Scientist: What is the target, and where does the binder sit?

Colleague: It is a SUKH-3 domain-containing protein from Streptomyces, possibly just one domain of it. The site spans loops, strands and a helical stretch, and the minibinder meets it mainly through its second and fourth helices. All structures and binding effects we discuss are computed, not measured.

Scientist: Here is the target sequence: MENLTEEIERALSAAGWRPGRRVSTSEWQNRLEASGEVTMHDAARRFLAEFGGLSFPLAGTGISMARQPFDLDPLLCLGEEERFAEWSDESGESIFPVGEFDEGRGGFLGIDEKGMLYQVVDTLSRFAEERAGLECLILGIAPEPLLD

And the starting binder, our first template: RDRDRDRDRDRRRRGRGRSREEARRDRIELIKYYLYETIDLIEKHKLELNDFQKEILEALKEFYKNPDKASSKEVDQYQYAAQFLHAMVEDLA

Computed backbone of the complex, before any changes:
Amino acid sequence: MENLTEEIERALSAAGWRPGRRVSTSEWQNRLEASGEVTMHDAARRFLAEFGGLSFPLAGTGISMARQPFDLDPLLCLGEEERFAEWSDESGESIFPVGEFDEGRGGFLGIDEKGMLYQVVDTLSRFAEERAGLECLILGIAPEPLLD
Amino acid sequence: RDRDRDRDRDRRRRGRGRSREEARRDRIELIKYYLYETIDLIEKHKLELNDFQKEILEALKEFYKNPDKASSKEVDQYQYAAQFLHAMVEDLA
């Protein structure tokens, strides 16, 4: 069995992440907030400053689901802001769009003010908070369905 | 092709508030696709599945008989299962 920490570090490094990574989040904020439907909260800003812009072209067998490609690019969620707002209203959490799962086949990715990562589609499912949620995506750990 | 990608982007934007039923139907079709691909691989390569894989396959076949019975949460679980089985079967093939 492969060391899970090594697999995560390999995927992050291959995508271009390194400790201390910080990128600008202002353009993402401006463009997504232009809709008036979503607001980039502090947890979204921190997550995107560290991980935004990275692409993970993963494949193969995961732990409890297939490892699937995902992109941490909020601009892939342009046009979907109302859906994020609807789920935010229904869940009671402010969910900001942060990317796309399985090239759109798995829907979109969102993050709430506590740093919890979600799959956003015709259901709302949750992974885990910030880095741990990213690790679920990398390792192929299925999210928990919450609302439908 | 650029036109096809532009059409897909426009469709998503024009589909503002795309109904949950439409999204559910698309996921059901994706499950069917993975099930067909998985069965084809098994038959083509004469694969022998372990008990866990057989259990998933049988659950997917039962789902396929009447997908409208499944809740949206169940559809999520079937989609993950279909993709997971497909990945495992690809590794065997």
């Amino acid at each position: 069995m492969e060391n899970l920490t090594e697999e995560i570090e390999r995927a992050l490094s291959a995508a271009g992440w390194r400790p201390g990574r910080r990128v600008s989040t202002s353009e993402w904020q401006n463009r997504l907030e232009a809709s008036g439907e979503v607001t980039m909260h502090d947890a979204a800003r921190r997550f995107l400053a560290e991980f935004g812009g990275l692409s993970f072209p993963l494949a193969g067998t995961g732990i409890s689901m297939a490892r699937q490609p995902f992109d941490l690019d909020p601009l892939l969620c342009l046009g979907e802001e109302e859906r994020f707002a609807e789920w935010s209203d229904e869940s009671g959490e402010s969910i900001f769009p942060v990317g796309e799962f399985d090239e759109g086949r798995g829907g979109f990715l969102g993050i709430d003010e506590k740093g919890m990562l979600y799959q956003v589609v015709d259901t709302l499912s949750r992974f885990a908070e910030e880095r741990a949620g990213l690790e679920c995506l990398i390792l192929g750990i299925a999210p928990e369905p919450l609302l439908d | 092709r650029d036109r096809d990608r532009d059409r897909d982007r426009d469709r998503r934007r024009r589909g503002r508030g795309r109904s949950r039923e439409e999204a559910r139907r698309d996921r059901i079709e994706l499950i069917k696709y993975y099930l067909y691909e998985t069965i084809d691989l098994i038959e083509k390569h004469k694969l022998e599945l372990n008990d866990f894989q057989k259990e998933i396959l049988e659950a997917l076949k039962e789902f396929y008989k009447n997908p409208d019975k499944a809740s949206s949460k169940e559809v999520d679980q079937y989609q993950y299962a279909a993709q997971f089985l497909h990945a495992m079967v690809e590794d065997l093939a």

If we try F84V in the binder, what outcome would you anticipate?

Colleague: A large predicted decline. The binder's Phe84, on the fourth helix, rests against the target's loop residues Thr61, Ser64 and Met65. With valine, no reliable pose emerges, perhaps because it is too short to cover that loop.

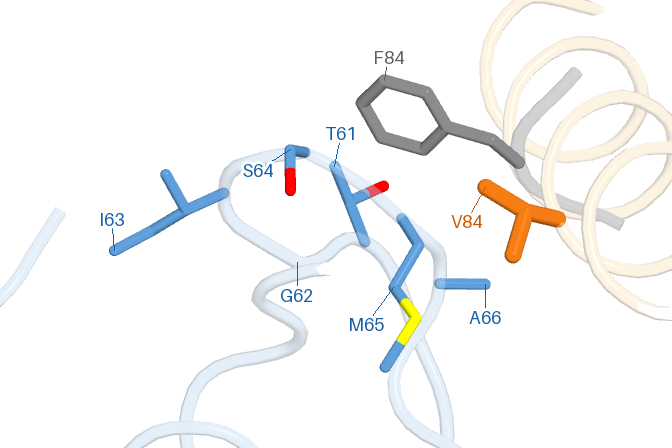
F84V beside target Thr61, Ser64 and Met65, with the old side chain gray, the new one orange and target residues blue. Each close-up shows one of several predicted models, with close polar atoms joined by dashes; the text counts only contacts that most of the models share.

Scientist: Does Q79N/Y80L disrupt association with the target?

Colleague: Yes, severely, in the prediction. On the same helix, Gln79 only grazes target Arg105, while Tyr80 lies against Met65 and Pro143 and hydrogen-bonds to Gln119. The variant has no dependable placement, and either change could be responsible.

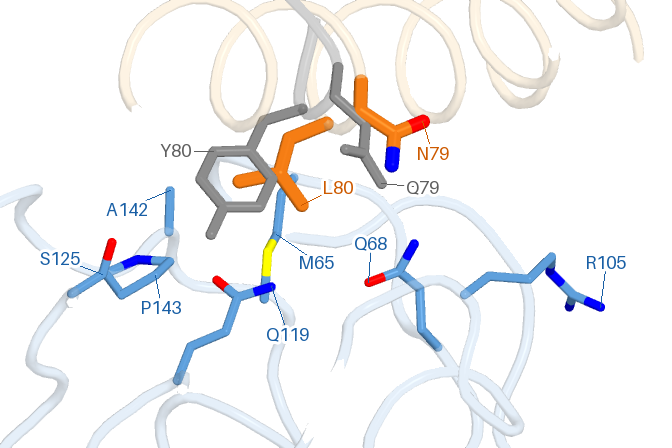
Q79N/Y80L overlaid on the template's pose, near target Met65, Arg105, Gln119 and Pro143.

Scientist: Tighter or looser binding after R20K/A23Q?

Colleague: Much looser, as modelled. On the second helix, Arg20 forms a salt bridge with target Glu90 and leans on Trp87 and Asp122, which Ala23 also touches. The variant's position is uncertain. Lysine keeps the charge but lacks arginine's flat tip, which may matter, though glutamine could also be the problem.

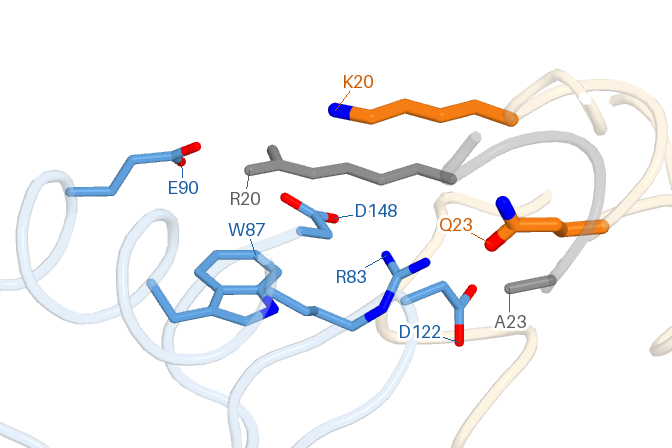
R20K/A23Q overlaid on the template's pose, near target Trp87, Glu90 and Asp122.

Scientist: Is R27F/A87L likely to strengthen binding?

Colleague: No, it is predicted to weaken it greatly, leaving no trustworthy pose. Arg27, on the second helix, lies against target Val121 and pairs with Asp122, a charge pairing phenylalanine cannot make. Ala87, on the fourth, skims target Gly60, Thr61 and Ala66, where leucine might not fit.

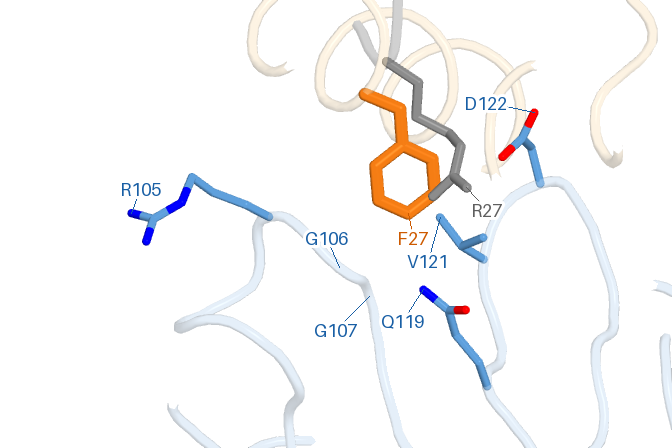
R27F overlaid on the template's pose, near target Val121 and Asp122.

Scientist: What would you anticipate from R18Q/F84R?

Colleague: A steep predicted decline, with no convincing placement. Arg18, in a binder loop, hydrogen-bonds to target Arg83 through its backbone, which glutamine could also do. I suspect the charge replacing Phe84's ring against Met65, but the changes are not separated.

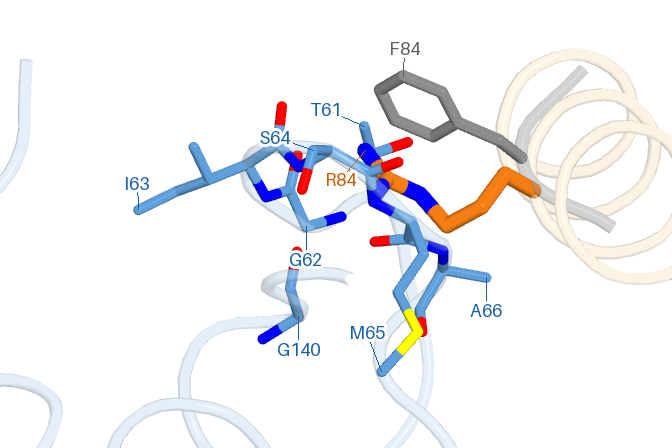
F84R overlaid on the template's pose, near target Thr61, Ser64 and Met65.

Scientist: Does R20M/A87L disrupt association?

Colleague: Yes, the prediction is far poorer and the pose unresolved. Methionine cannot reproduce Arg20's salt bridge with target Glu90. But A87L also appeared in an earlier losing pair, so crowding near target Thr61 is equally plausible.

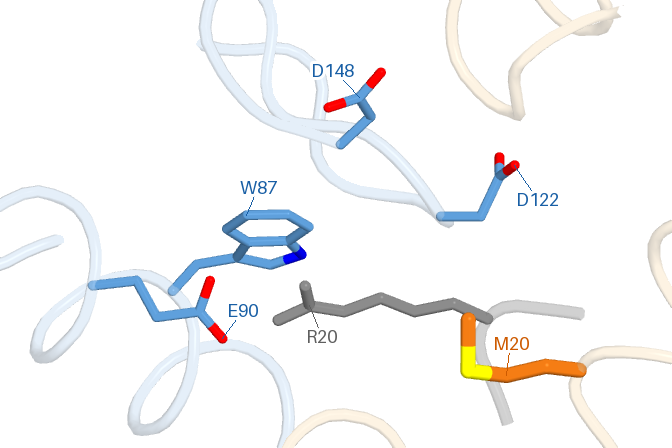
R20M overlaid on the template's pose, near target Trp87 and Glu90.

Scientist: Tighter or looser after D76L?

Colleague: Tighter, by prediction, so this becomes the template. Asp76, on the fourth helix, hydrogen-bonds to target Thr123 but sits near the like-charged Asp122. Leucine only brushes Gln119, Thr123 and Ser125, so the gain probably comes from removing repulsion. The binder's Arg27 also gains a hydrogen bond to the target's Arg105 backbone.

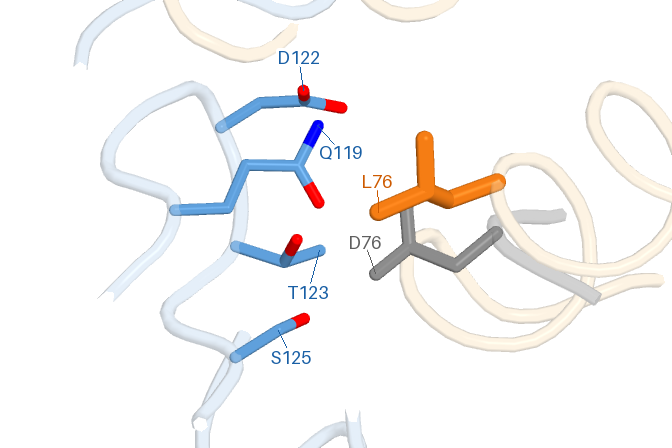
D76L beside target Gln119, Asp122, Thr123 and Ser125.

Scientist: Is R16V/Q83S likely to strengthen binding?

Colleague: No, it is predicted to be about neutral, and the template stays. Arg16, in the binder's loop, hydrogen-bonds to the backbone of target Leu76 and Leu78 and contacts Glu80 and Phe108; valine keeps only Glu80. On the fourth helix, serine gives up Gln83's hydrogen bonds to target Gln68 and Asp102. The contacts don't explain why these losses cost so little.

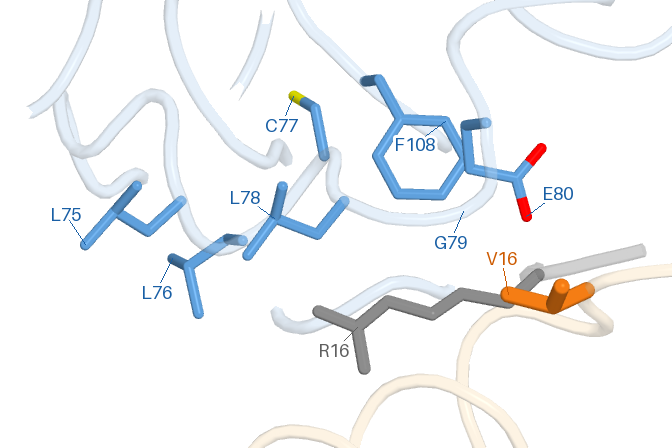
R16V beside target Leu76, Leu78, Glu80 and Phe108.

Scientist: What would you expect from F84Y?

Colleague: Essentially no change in predicted binding, so Phe84 stays. Tyrosine keeps the ring against target Thr61, Ser64 and Met65 and adds hydrogen bonds to the backbone of Gly62 and Ile63. These may merely repay the cost of taking its hydroxyl out of water.

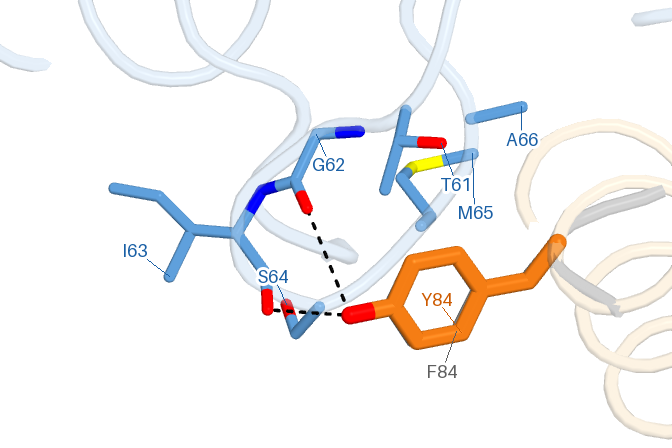
F84Y beside the target stretch from Thr61 to Ala66.

Scientist: Does G17P/A23L disrupt association?

Colleague: No, association is predicted to improve, and both changes enter the template. In the loop, proline trades Gly17's backbone hydrogen bond to target Glu80 for packing, while Arg16 loses its bond to target Leu76. Leu23 keeps alanine's contact with Asp122 and also reaches Val121. That nonpolar contact may help, though this step cannot assign credit.

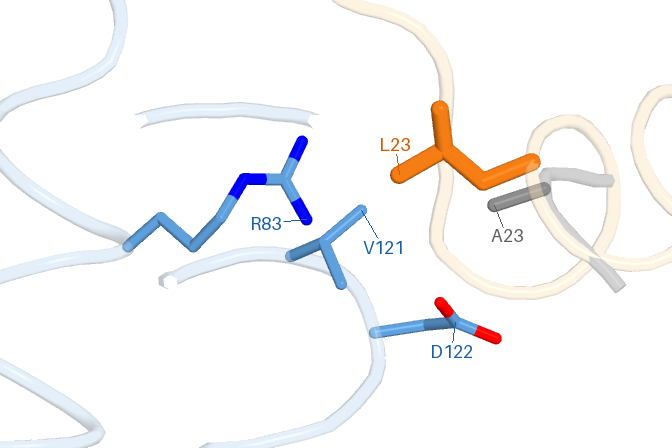
A23L beside target Val121 and Asp122.

Scientist: Tighter or looser after P17G/Y80I?

Colleague: Tighter, as computed, giving a new template. The restored Gly17 only skims target Gly79, Glu80 and Arg83. Ile80 keeps tyrosine's packing on Met65 and Pro143 without the Gln119 hydrogen bond, and the binder's Gln79 gains a bond to the target's Arg105 backbone. Nonpolar contact seems sufficient at 80, although the earlier leucine pair warns against assuming any such residue will do.

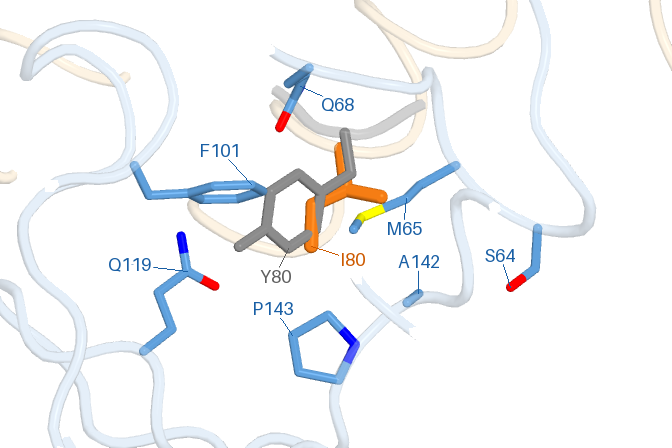
Y80I beside target Met65, Gln119 and Pro143.

Scientist: Is Q79K likely to strengthen binding?

Colleague: No, it is predicted to weaken it sharply. Lysine exchanges Gln79's bond to the Arg105 backbone for a salt bridge with target Asp102 and a hydrogen bond to Gln68. But the pose shifts: the binder's Arg18 loses target Arg83, and Arg20 loses Glu86 and Trp87. The local gain seems to come at the expense of contacts elsewhere.

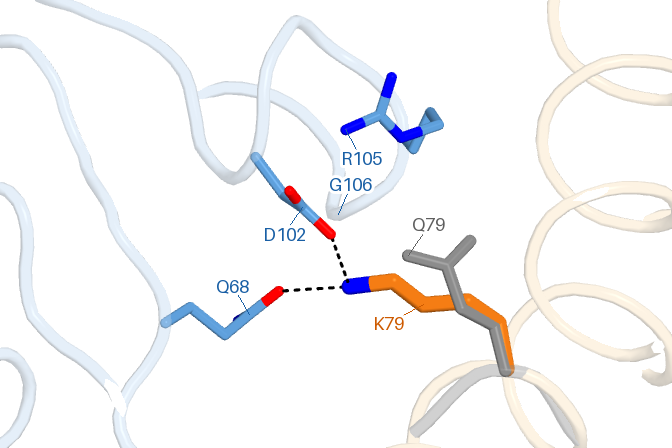
Q79K near target Gln68, Asp102 and Arg105, with the old binder overlaid on the new pose.

Scientist: What would you anticipate from R27Q?

Colleague: A decline in predicted binding. Glutamine still lies against target Val121 but loses the salt bridge to Asp122, and Arg20's bridge to Glu86 goes too. New contacts, including binder Arg12 with target Glu100 and binder Ser72 with Asp122, don't compensate. Positive charge appears to matter here.

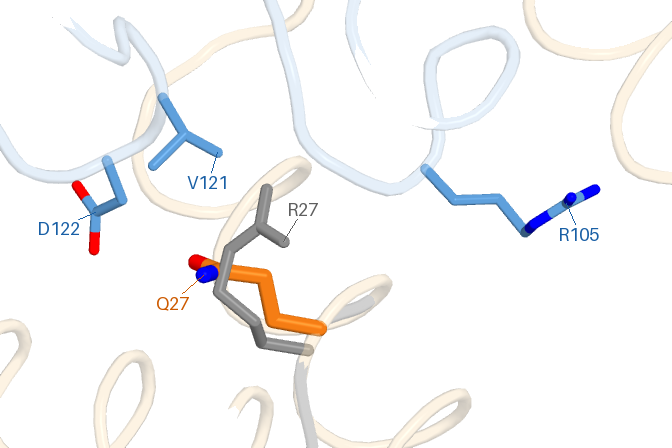
R27Q beside target Arg105, Val121 and Asp122.

Scientist: Does F84Y disrupt association in the current template?

Colleague: No, predicted association is about the same, and we keep phenylalanine. Its ring now also touches target Ile63. Tyrosine again holds Thr61, Ser64 and Met65 and bonds to the Gly62 and Ile63 backbone, suggesting that the ring matters more than the hydroxyl.

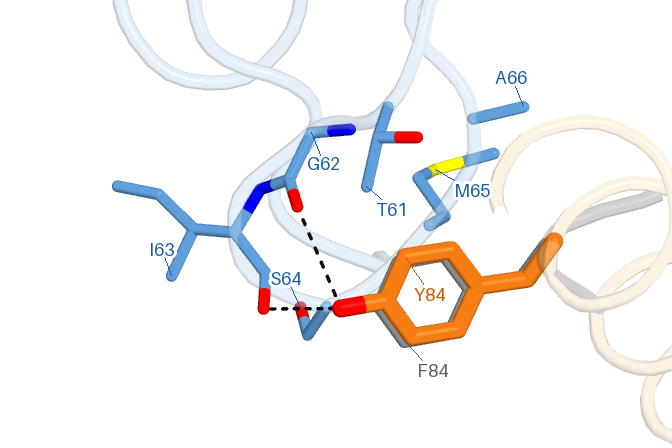
F84Y beside target Thr61, Gly62, Ile63, Ser64 and Met65.

Scientist: Tighter or looser after R13Q/R27Y?

Colleague: Far looser, in the model. Position 13, on the first helix, has no lasting target contact either way. Tyr27 keeps Val121 and bonds to the target's Arg105 backbone but gives up the Asp122 salt bridge, while the binder's Leu30 and Gln79 lose their hold on Arg105. Position 27 is the likelier cause, though it is not isolated.

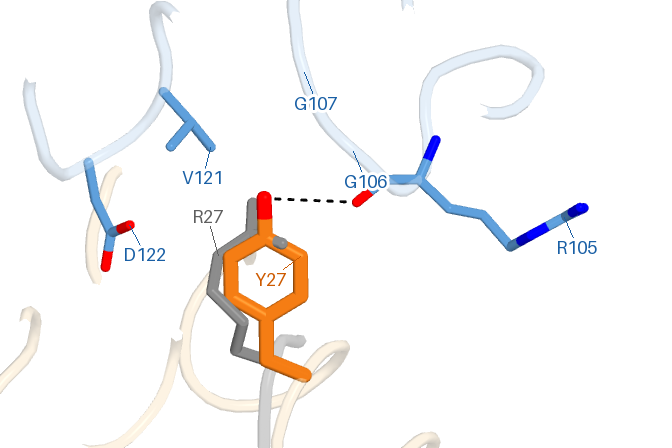
R27Y beside target Arg105, Val121 and Asp122.

Scientist: Which design is best overall?

Colleague: The one carrying A23L/D76L/Y80I, predicted to bind far better than the start, with a confidently modelled interface: RDRDRDRDRDRRRRGRGRSREELRRDRIELIKYYLYETIDLIEKHKLELNDFQKEILEALKEFYKNPDKASSKEVLQYQIAAQFLHAMVEDLA

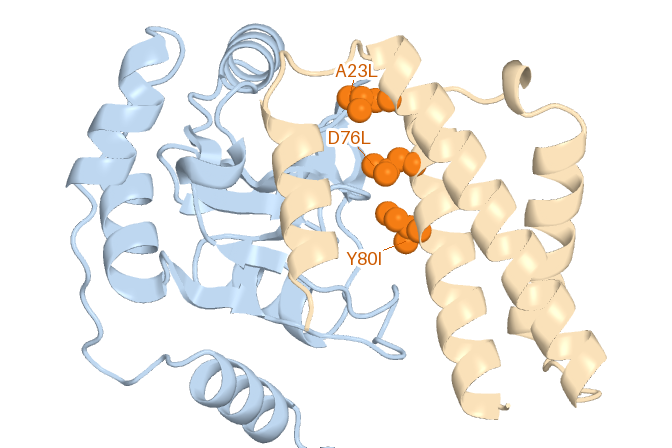
The final complex, with the target pale blue, the binder pale orange and side chains that differ from the start as orange spheres.

Scientist: So what does this target want from a binder?

Colleague: On the second helix, the predictions favor Arg27 against target Asp122, with leucine at 23 reaching Val121. They also support keeping Arg20 by Glu86, Trp87 and Glu90, though it was only changed in pairs.

On the fourth helix, they favor an aromatic ring at 84 over the Thr61 to Met65 loop, isoleucine at 80 against Met65 and Pro143, glutamine at 79 by Arg105, and uncharged leucine at 76. Binder Lys73 holds the target's tail and Asp91 bonds to Thr61, but neither was varied.

They argue against an acid at 76 near Asp122, an uncharged residue at 27, valine at 84, lysine at 79 and, less certainly, leucine in place of the small Ala87.